Designing a minibinder against an Aeromicrobium DUF6318 protein

The surface covered by the binder is a patch of helices, strands and loops on the target, a DUF6318 domain-containing protein from Aeromicrobium. It mixes aromatic and aliphatic side chains with polar and charged ones. All structures and binding outcomes here come from computation, not measurement.

Target sequence: MGTTTGVTMIRRLATAMAVTSLLLAGCSSSPSEEKPSPTATDSPTDAPPTMPELALDDSPAGAEAFVRHWIGVFNASARHGNQEWLGATSSPDCSPCSSYAREFKRLAAEGKSPTSDIWTLREDQLETFEDQSRIAVRAAVDVREGASTNSYLFVFYVGEEGPRRMLDITMEPQ

Starting binder sequence: SEEEERMIEYLRRRVEEALEEAEKIEDPEERKEFLRRVRKELEEEVKKMNSAHVYLVFLLLTLQFDKYEDEED

This is the structural model for those sequences.
Amino acid sequence: MGTTTGVTMIRRLATAMAVTSLLLAGCSSSPSEEKPSPTATDSPTDAPPTMPELALDDSPAGAEAFVRHWIGVFNASARHGNQEWLGATSSPDCSPCSSYAREFKRLAAEGKSPTSDIWTLREDQLETFEDQSRIAVRAAVDVREGASTNSYLFVFYVGEEGPRRMLDITMEPQ
Amino acid sequence: SEEEERMIEYLRRRVEEALEEAEKIEDPEERKEFLRRVRKELEEEVKKMNSAHVYLVFLLLTLQFDKYEDEED
Repeated sequence: MGTTTGVTMIRRLATAMAVTSLLLAGCSSSPSEEKPSPTATDSPTDAPPTMPELALDDSPAGAEAFVRHWIGVFNASARHGNQEWLGATSSPDCSPCSSYAREFKRLAAEGKSPTSDIWTLREDQLETFEDQSRIAVRAAVDVREGASTNSYLFVFYVGEEGPRRMLDITMEPQ
Repeated sequence: SEEEERMIEYLRRRVEEALEEAEKIEDPEERKEFLRRVRKELEEEVKKMNSAHVYLVFLLLTLQFDKYEDEED
């Protein structure tokens, strides 16, 4: 009996969306063979992005993973108008975090939520350092500004205690 | 800070007023030009504060103008 022990493996397909990257043999006969494509279009189910375990690690790589996670939560909160997701990953003392969460909810109430990501982290420009006894991650972020995108250098201050939270966001002059 | 929150409230009001005014402009090109002018004026005010917090919120608030940039007859 046992149908297929691979039934659970189907959950891995959501990971494959970016893992092996792309393309290779995209012949119609190969891909349609055994991967029932996960229907990711149903993403609006009320689930916040899941924090990866690396983001909890007390290391520069952990801080950087947390910033990636936070930006994912930021973009998801913007699209869904969900104030609580961003608030749960941010300190109450993070003024810009609180402002964004409030505005996302307000935009959603007016039917004006963005439909795509508004911040994109540039992966090749992260630098973790200590500033005023706090872990900080300097990163270049591409910010959507209408039809164009501009890049900014942000400094993300990341909490060290669990639960990990964004403490503040500042900008560096160029 | 309290100054930053006051500016954010001001920006929100100005953006809402601009969107309401833009809805009254029938000519798509005139509407786009009006919103571009408002964005530029607000950006200049925001830059004077030299505040990442305020600038970041300004960028979010003015994102609402973009649907008039891409959509017109």

The 73-residue binder lays its third helix across the patch, while its first helix faces the target's charged R102, E103, R106 and E110. Each round makes changes to the incumbent, the best design so far. Changed residues always belong to the binder.

Round 1. If R12F and L63A were the only differences from the incumbent, would binding remain the same?

Prediction: No, it would decrease sharply. In the first helix, R12 forms a salt bridge with the target's E103 and rests against R106, despite the positive charges there and on R102. In the third, L63 touches the target's I118. Phenylalanine cannot form that bridge and alanine has little reach, so either may explain why no reliable complex emerges.

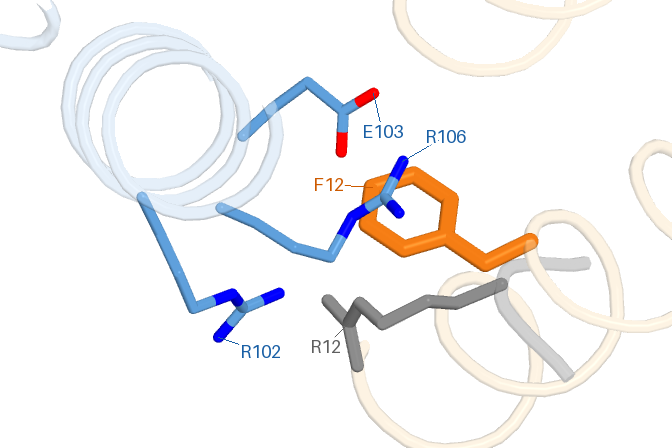
R12F near the target's R102, E103 and R106, with the old side chain gray, the new one orange and target residues blue. The close-ups each come from a single predicted structure, whose polar contacts are dashed; the discussion ignores those that don't recur across predictions.

Round 2. How would you rate L63F with D66S as a modification to binding?

Prediction: Beneficial, most likely. F63 keeps leucine's contact with the target's I118 and adds P114 and R144, suggesting room for a broad ring. Further along the third helix, S66 still touches the target's G146 but loses aspartate's hydrogen bond to its backbone. The binder's R39, L59 and E69 gain packing on E145, V143 and G146, respectively. The credit cannot be divided, and both changes enter the incumbent.

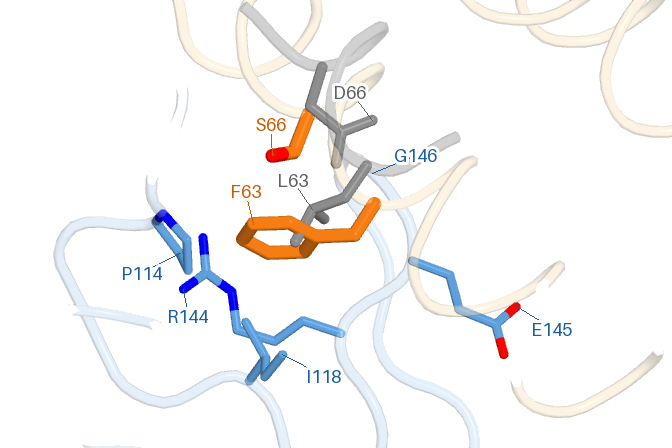
L63F and D66S with the target's P114, I118, R144, E145 and G146.

Round 3. What happens to binding in the variant with R39K and L56F?

Prediction: It likely falls a long way. R39, in the second helix, forms a salt bridge with the target's E145, and lysine keeps the charge with less reach. L56, in the third, nestles among the target's P96, Y100, W119, F154, I169 and M171. A rigid ring may crowd this hydrophobic pocket, though there is no dependable structure to check.

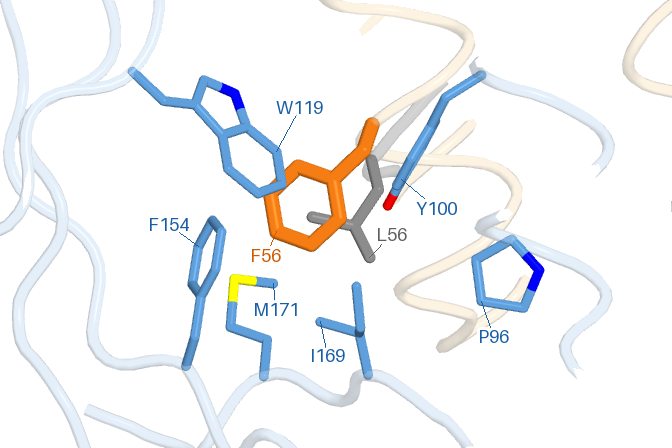
L56F among the target's P96, Y100, W119, F154, I169 and M171.

Round 4. If H53Y and Q64L were made, would you call the result a stronger or weaker binder?

Prediction: Weaker. H53, early in the third helix, rests on the target's S95 and P96 and hydrogen-bonds to S99 and the backbone of S95. Tyrosine keeps the packing but makes neither bond. L64 retains glutamine's contact with the target's L107 and adds K112, so the missing bonds seem the likelier cause.

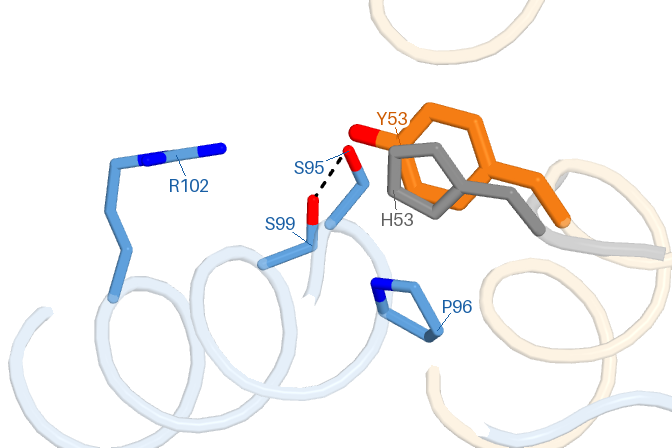
H53Y beside the target's S95, P96, S99 and R102.

Round 5. Is complex formation with the target favoured or disfavoured by E5D with L61A?

Prediction: Strongly disfavoured, with no convincing placement of the binder. E5, in the first helix, forms a salt bridge with the target's R102, which the shorter aspartate may struggle to reach. L61 only grazes the target's E103, but trimming it could loosen the binder's own helical packing.

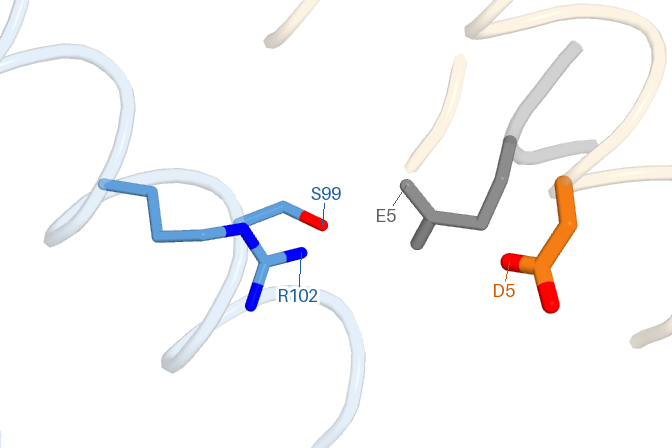
E5D near the target's S99 and R102.

Round 6. Does H53K with D70G make the binder bind the target better?

Prediction: No, it binds worse. K53 hydrogen-bonds to the target's S95, but loses histidine's bond to S99 and its contact with P96. The binder's L56 also parts from the target's I169. Position 70, near the end of the third helix, has no lasting contact before or after, which points tentatively to the lysine.

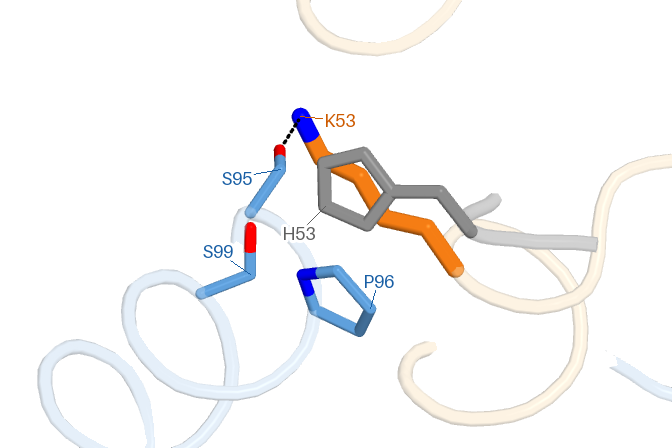
H53K with the target's S95, P96 and S99.

Round 7. If only L56N and D70L set a variant apart from the incumbent, would binding remain the same?

Prediction: No, it would drop steeply, and the binder's position becomes uncertain. Asparagine puts a polar amide where leucine meets the target's W119, F154 and I169, and burying an amide without hydrogen-bond partners is costly. With D70 making no stable contact, L56N is the more plausible cause.

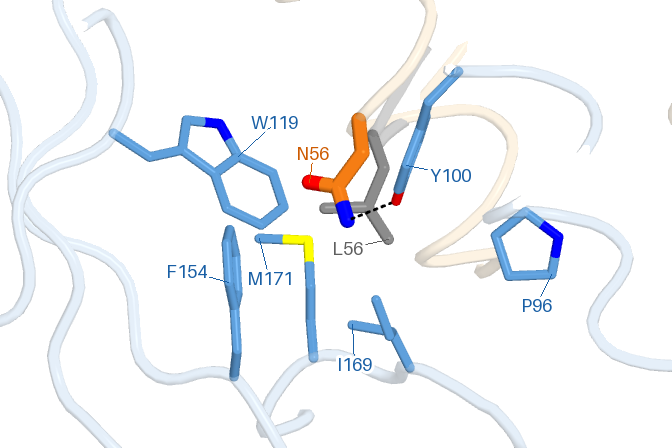
L56N among the target's P96, Y100, W119, F154, I169 and M171.

Round 8. How would you rate L56I with L60Y for binding?

Prediction: Very harmful, most likely. I56 stays in the pocket, but loses the target's P96 and the hydrogen bond from the binder's backbone to Y100. One helical turn along, L60 lies against the target's Y100, E103 and F104; tyrosine gives up Y100 and adds L107 and I118. The binder's L59 also loses V143 and E145. Isoleucine's branching near the backbone or tyrosine's hydroxyl may upset the fit.

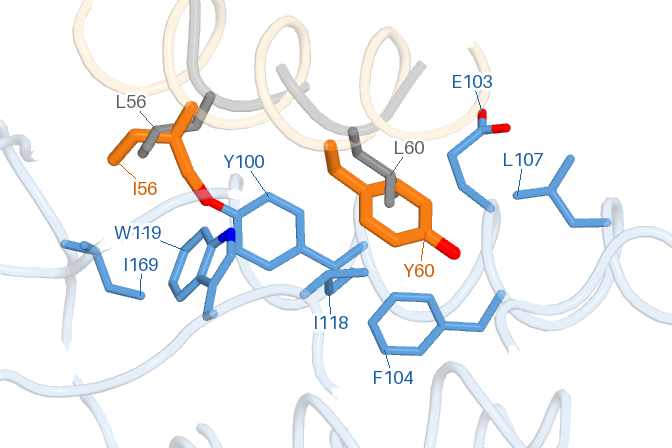
L56I and L60Y with the target's Y100, E103, F104, L107, I118, W119 and I169.

Round 9. What happens to binding with L60R and E69L?

Prediction: It likely goes far down, and no trustworthy arrangement remains. Arginine might pair with the target's E103, but it brings a charge to where leucine covers the rings of Y100 and F104. Late in the third helix, E69 touches the target's G146 and A147 and hydrogen-bonds to the A147 backbone, as a leucine side chain cannot. Either change could be costly.

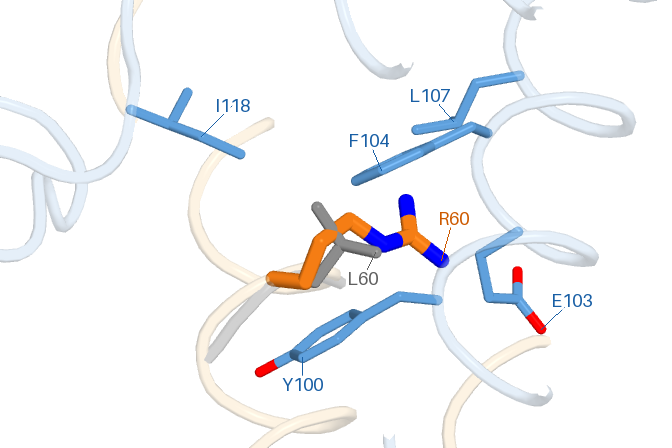
L60R laid onto the earlier design's pose, with the target's Y100, E103, F104, L107 and I118.

Round 10. Would R39G with L60Q give a stronger or weaker binder?

Prediction: Much weaker, with no well-defined complex. Glycine removes R39's salt bridge to the target's E145 and may destabilise the second helix. Glutamine at 60 is uncharged but still polar, and probably a poor substitute for leucine against the target's aromatic rings.

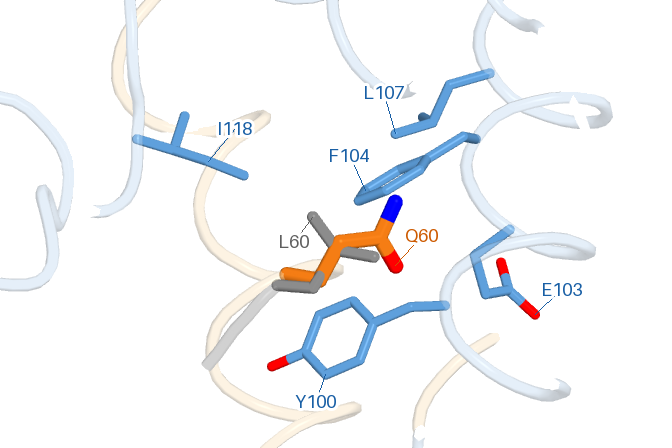
L60Q near the target's Y100, E103, F104, L107 and I118.

Round 11. Do E5D and L56I together favour or disfavour complex formation?

Prediction: They disfavour it heavily, leaving the binder without a clear position. Both look conservative, yet one shortens the acid that meets the target's R102 and the other reshapes the side chain in the F154 pocket. Each has already appeared in a much poorer variant, so exact shape may matter, though neither is tested alone.

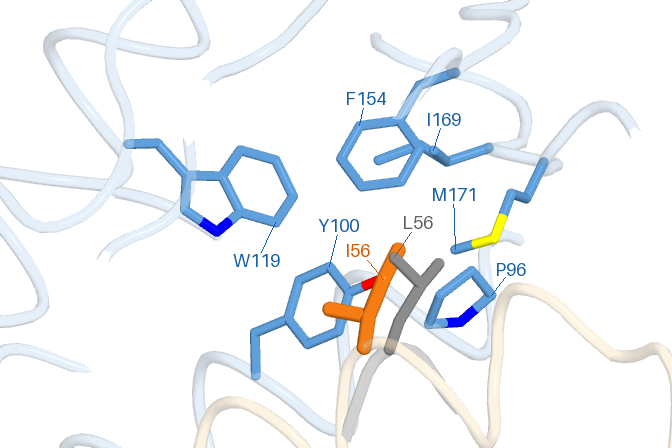
L56I among the target's P96, Y100, W119, F154, I169 and M171.

Round 12. Do E16K and D70W improve binding?

Prediction: No, it gets far worse, and no credible complex forms. E16, in the first helix, sits near the target's like-charged E110, so lysine might seem helpful. D70 has no persistent contact to lose. The contacts do not explain this result.

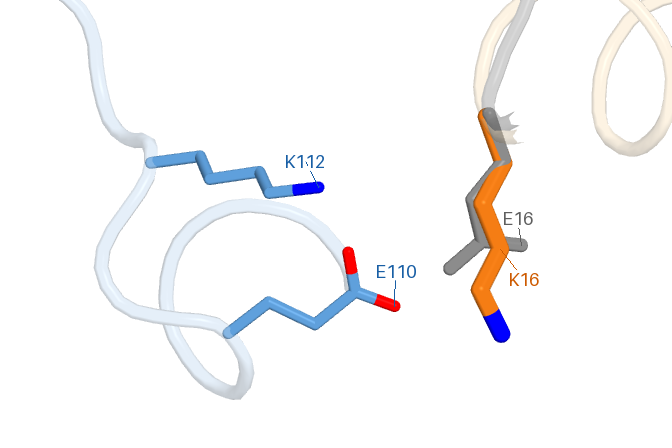
E16K laid onto the earlier design's pose, near the target's E110 and K112.

Round 13. With H53Q and D70G as the only differences, would binding remain the same?

Prediction: No, it would decrease. Q53 preserves packing on the target's S95 and P96 and the hydrogen bond to S99, but not the bond to the S95 backbone. G70 merely brushes the target's G146 and A147. No replacement tried at 53 reproduces histidine's full bonding, which may be the common weakness, although glycine at 70 could contribute.

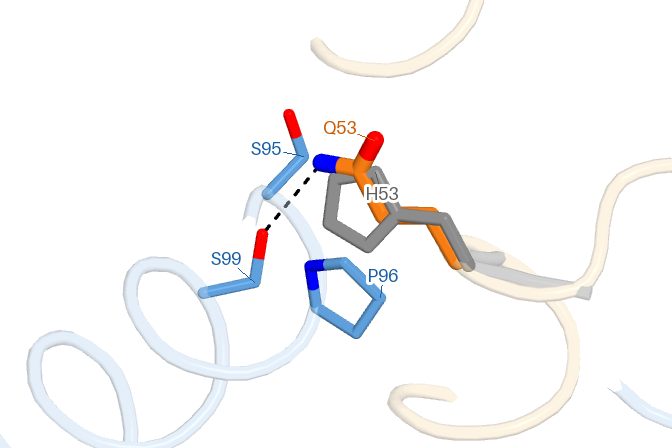
H53Q with the old binder laid onto the new pose, beside the target's S95, P96 and S99.

Round 14. How would you rate the effect of E16D and L60F on binding?

Prediction: Beneficial, most likely. F60 keeps the target's Y100, E103 and F104 and extends to F74, L107 and I118. A large ring without a polar group seems to suit this hydrophobic hollow. D16 remains near the target's like-charged E110. Elsewhere, the binder's R39 gains a hydrogen bond to Y152, R12 packs against E103, L59 trades V143 and E145 for F154, and L56 loses its packing on Y100. The contacts point to F60 without isolating it, and both changes join the incumbent.

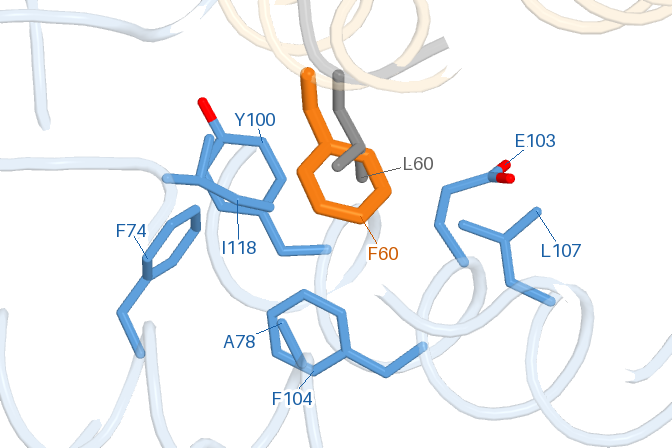
L60F among the target's F74, A78, Y100, E103, F104, L107 and I118.

Round 15. What happens to binding in the variant carrying D16F and A52R?

Prediction: It likely drops greatly, with no reliable placement on the target. A52, near the start of the third helix, sits against the target's T170, where a long, charged arginine may not fit. F16 removes the like-charge pairing with the target's E110 but puts a hydrophobic ring in polar surroundings.

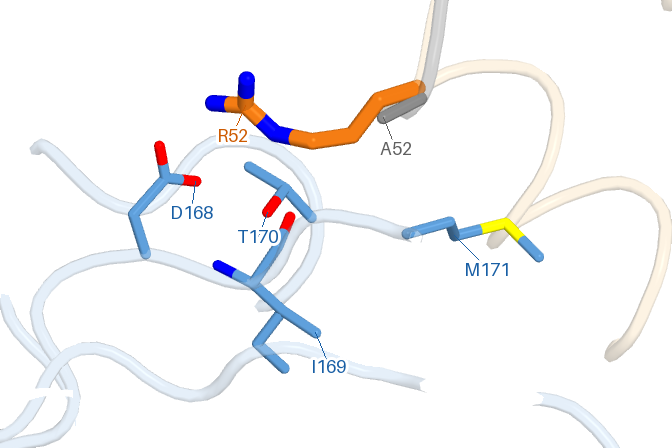
A52R laid onto the earlier design's pose, by the target's D168, I169, T170 and M171.

Round 16. If K32T and L56N were made, would the binder be stronger or weaker?

Prediction: Far weaker, and the complex is again poorly defined. K32, in the second helix, makes no regular contact with the target, whereas L56 lies against the target's P96, F154, I169 and M171. A similar result with a different accompanying change strengthens the inference that asparagine does not suit this pocket.

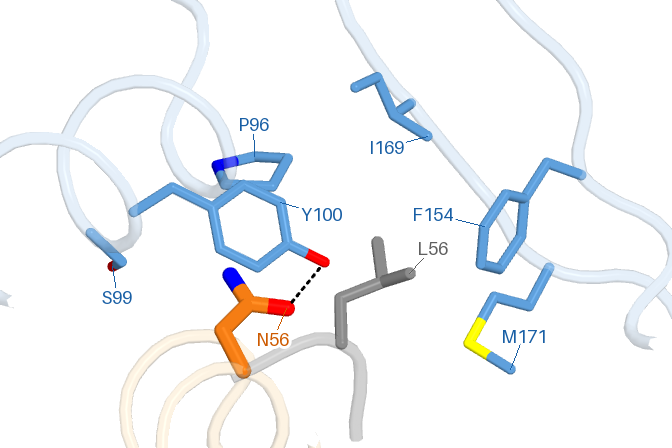
L56N with the target's P96, S99, Y100, F154, I169 and M171.

Round 17. Is complex formation favoured or disfavoured by I8Q with V57I?

Prediction: Strongly disfavoured. I8, in the first helix, and V57, in the third, only skim the target around S99. Q8 now hydrogen-bonds to S99, I57 presses on S99 and Y100, and the binder's L56 regains packing on Y100 and W119. However, its H53 loses the bond to the S95 backbone and its L59 leaves F154. The helices may have shifted, but the contacts hardly account for so large a drop.

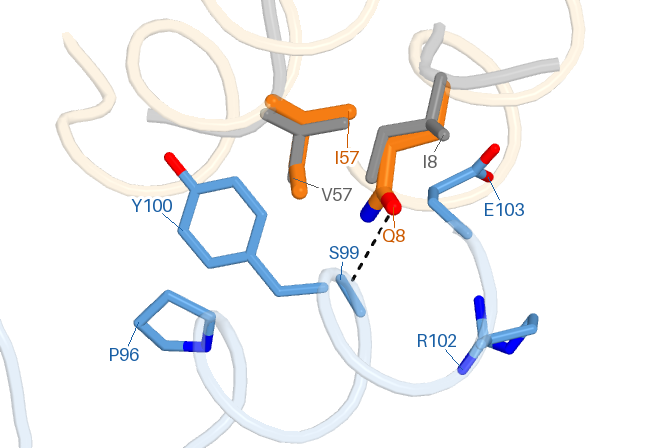
V57I and I8Q near the target's P96, S99, Y100, R102 and E103.

Round 18. Does I8T with V57R make the binder bind better?

Prediction: No, it binds much worse, with no dependable structure. I8 lies lightly against the target's S99 and E103, and V57 against S99 and Y100. Threonine adds polarity, while arginine adds bulk and charge. Both variants at this pair of positions fare badly, perhaps because the original residues help hold the binder's helices in place.

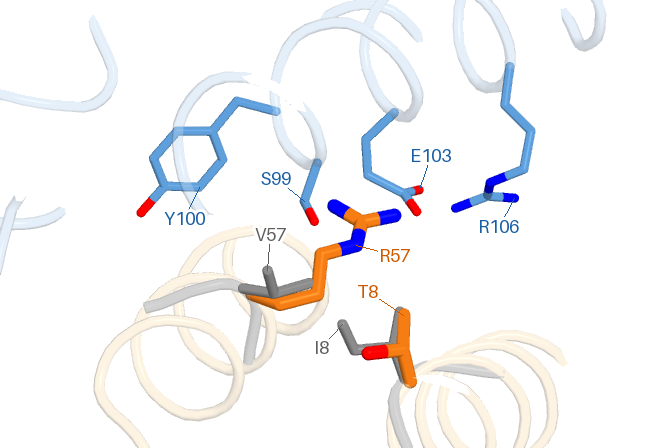
V57R and I8T laid onto the earlier design's pose, with the target's S99, Y100, E103 and R106.

The best design overall comes from round 14 and carries E16D, L60F, L63F and D66S. It is predicted to bind far better than the starting design, with a confidently modelled interface.

Final binder sequence: SEEEERMIEYLRRRVDEALEEAEKIEDPEERKEFLRRVRKELEEEVKKMNSAHVYLVFLFLTFQFSKYEDEED

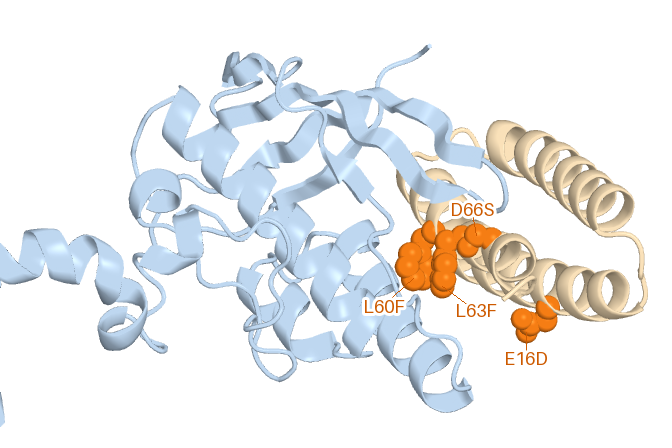
The whole final complex, with the target pale blue, the binder pale orange and side chains that differ from the start as orange spheres.

For this target, the predictions favour a hydrophobic face on the binder's third helix. They support leucine at 56 against the target's P96, F154, I169 and M171, phenylalanine at 60 among F74, Y100, F104, L107 and I118, and phenylalanine at 63 against L107, P114 and I118. The binder's Y55 and L59 extend this face over the target's M171, Y152 and F154.

Around it, the predictions favour histidine at 53 to hydrogen-bond with the target's S95 and S99, and long charged side chains for salt bridges: the binder's E5 with R102, R12 with E103 and R39 with E145. Small residues at 52 and 66 sit against the target's T170 and G146.

Because changes come in pairs, advice on any single position is an inference. The predictions argue against polar groups at 56 and 60, isoleucine or phenylalanine at 56, replacing H53, shortening the salt-bridging side chains and adding bulk at 52. They also favour leaving I8 and V57 alone, since extra contacts with the target do not by themselves make a better design.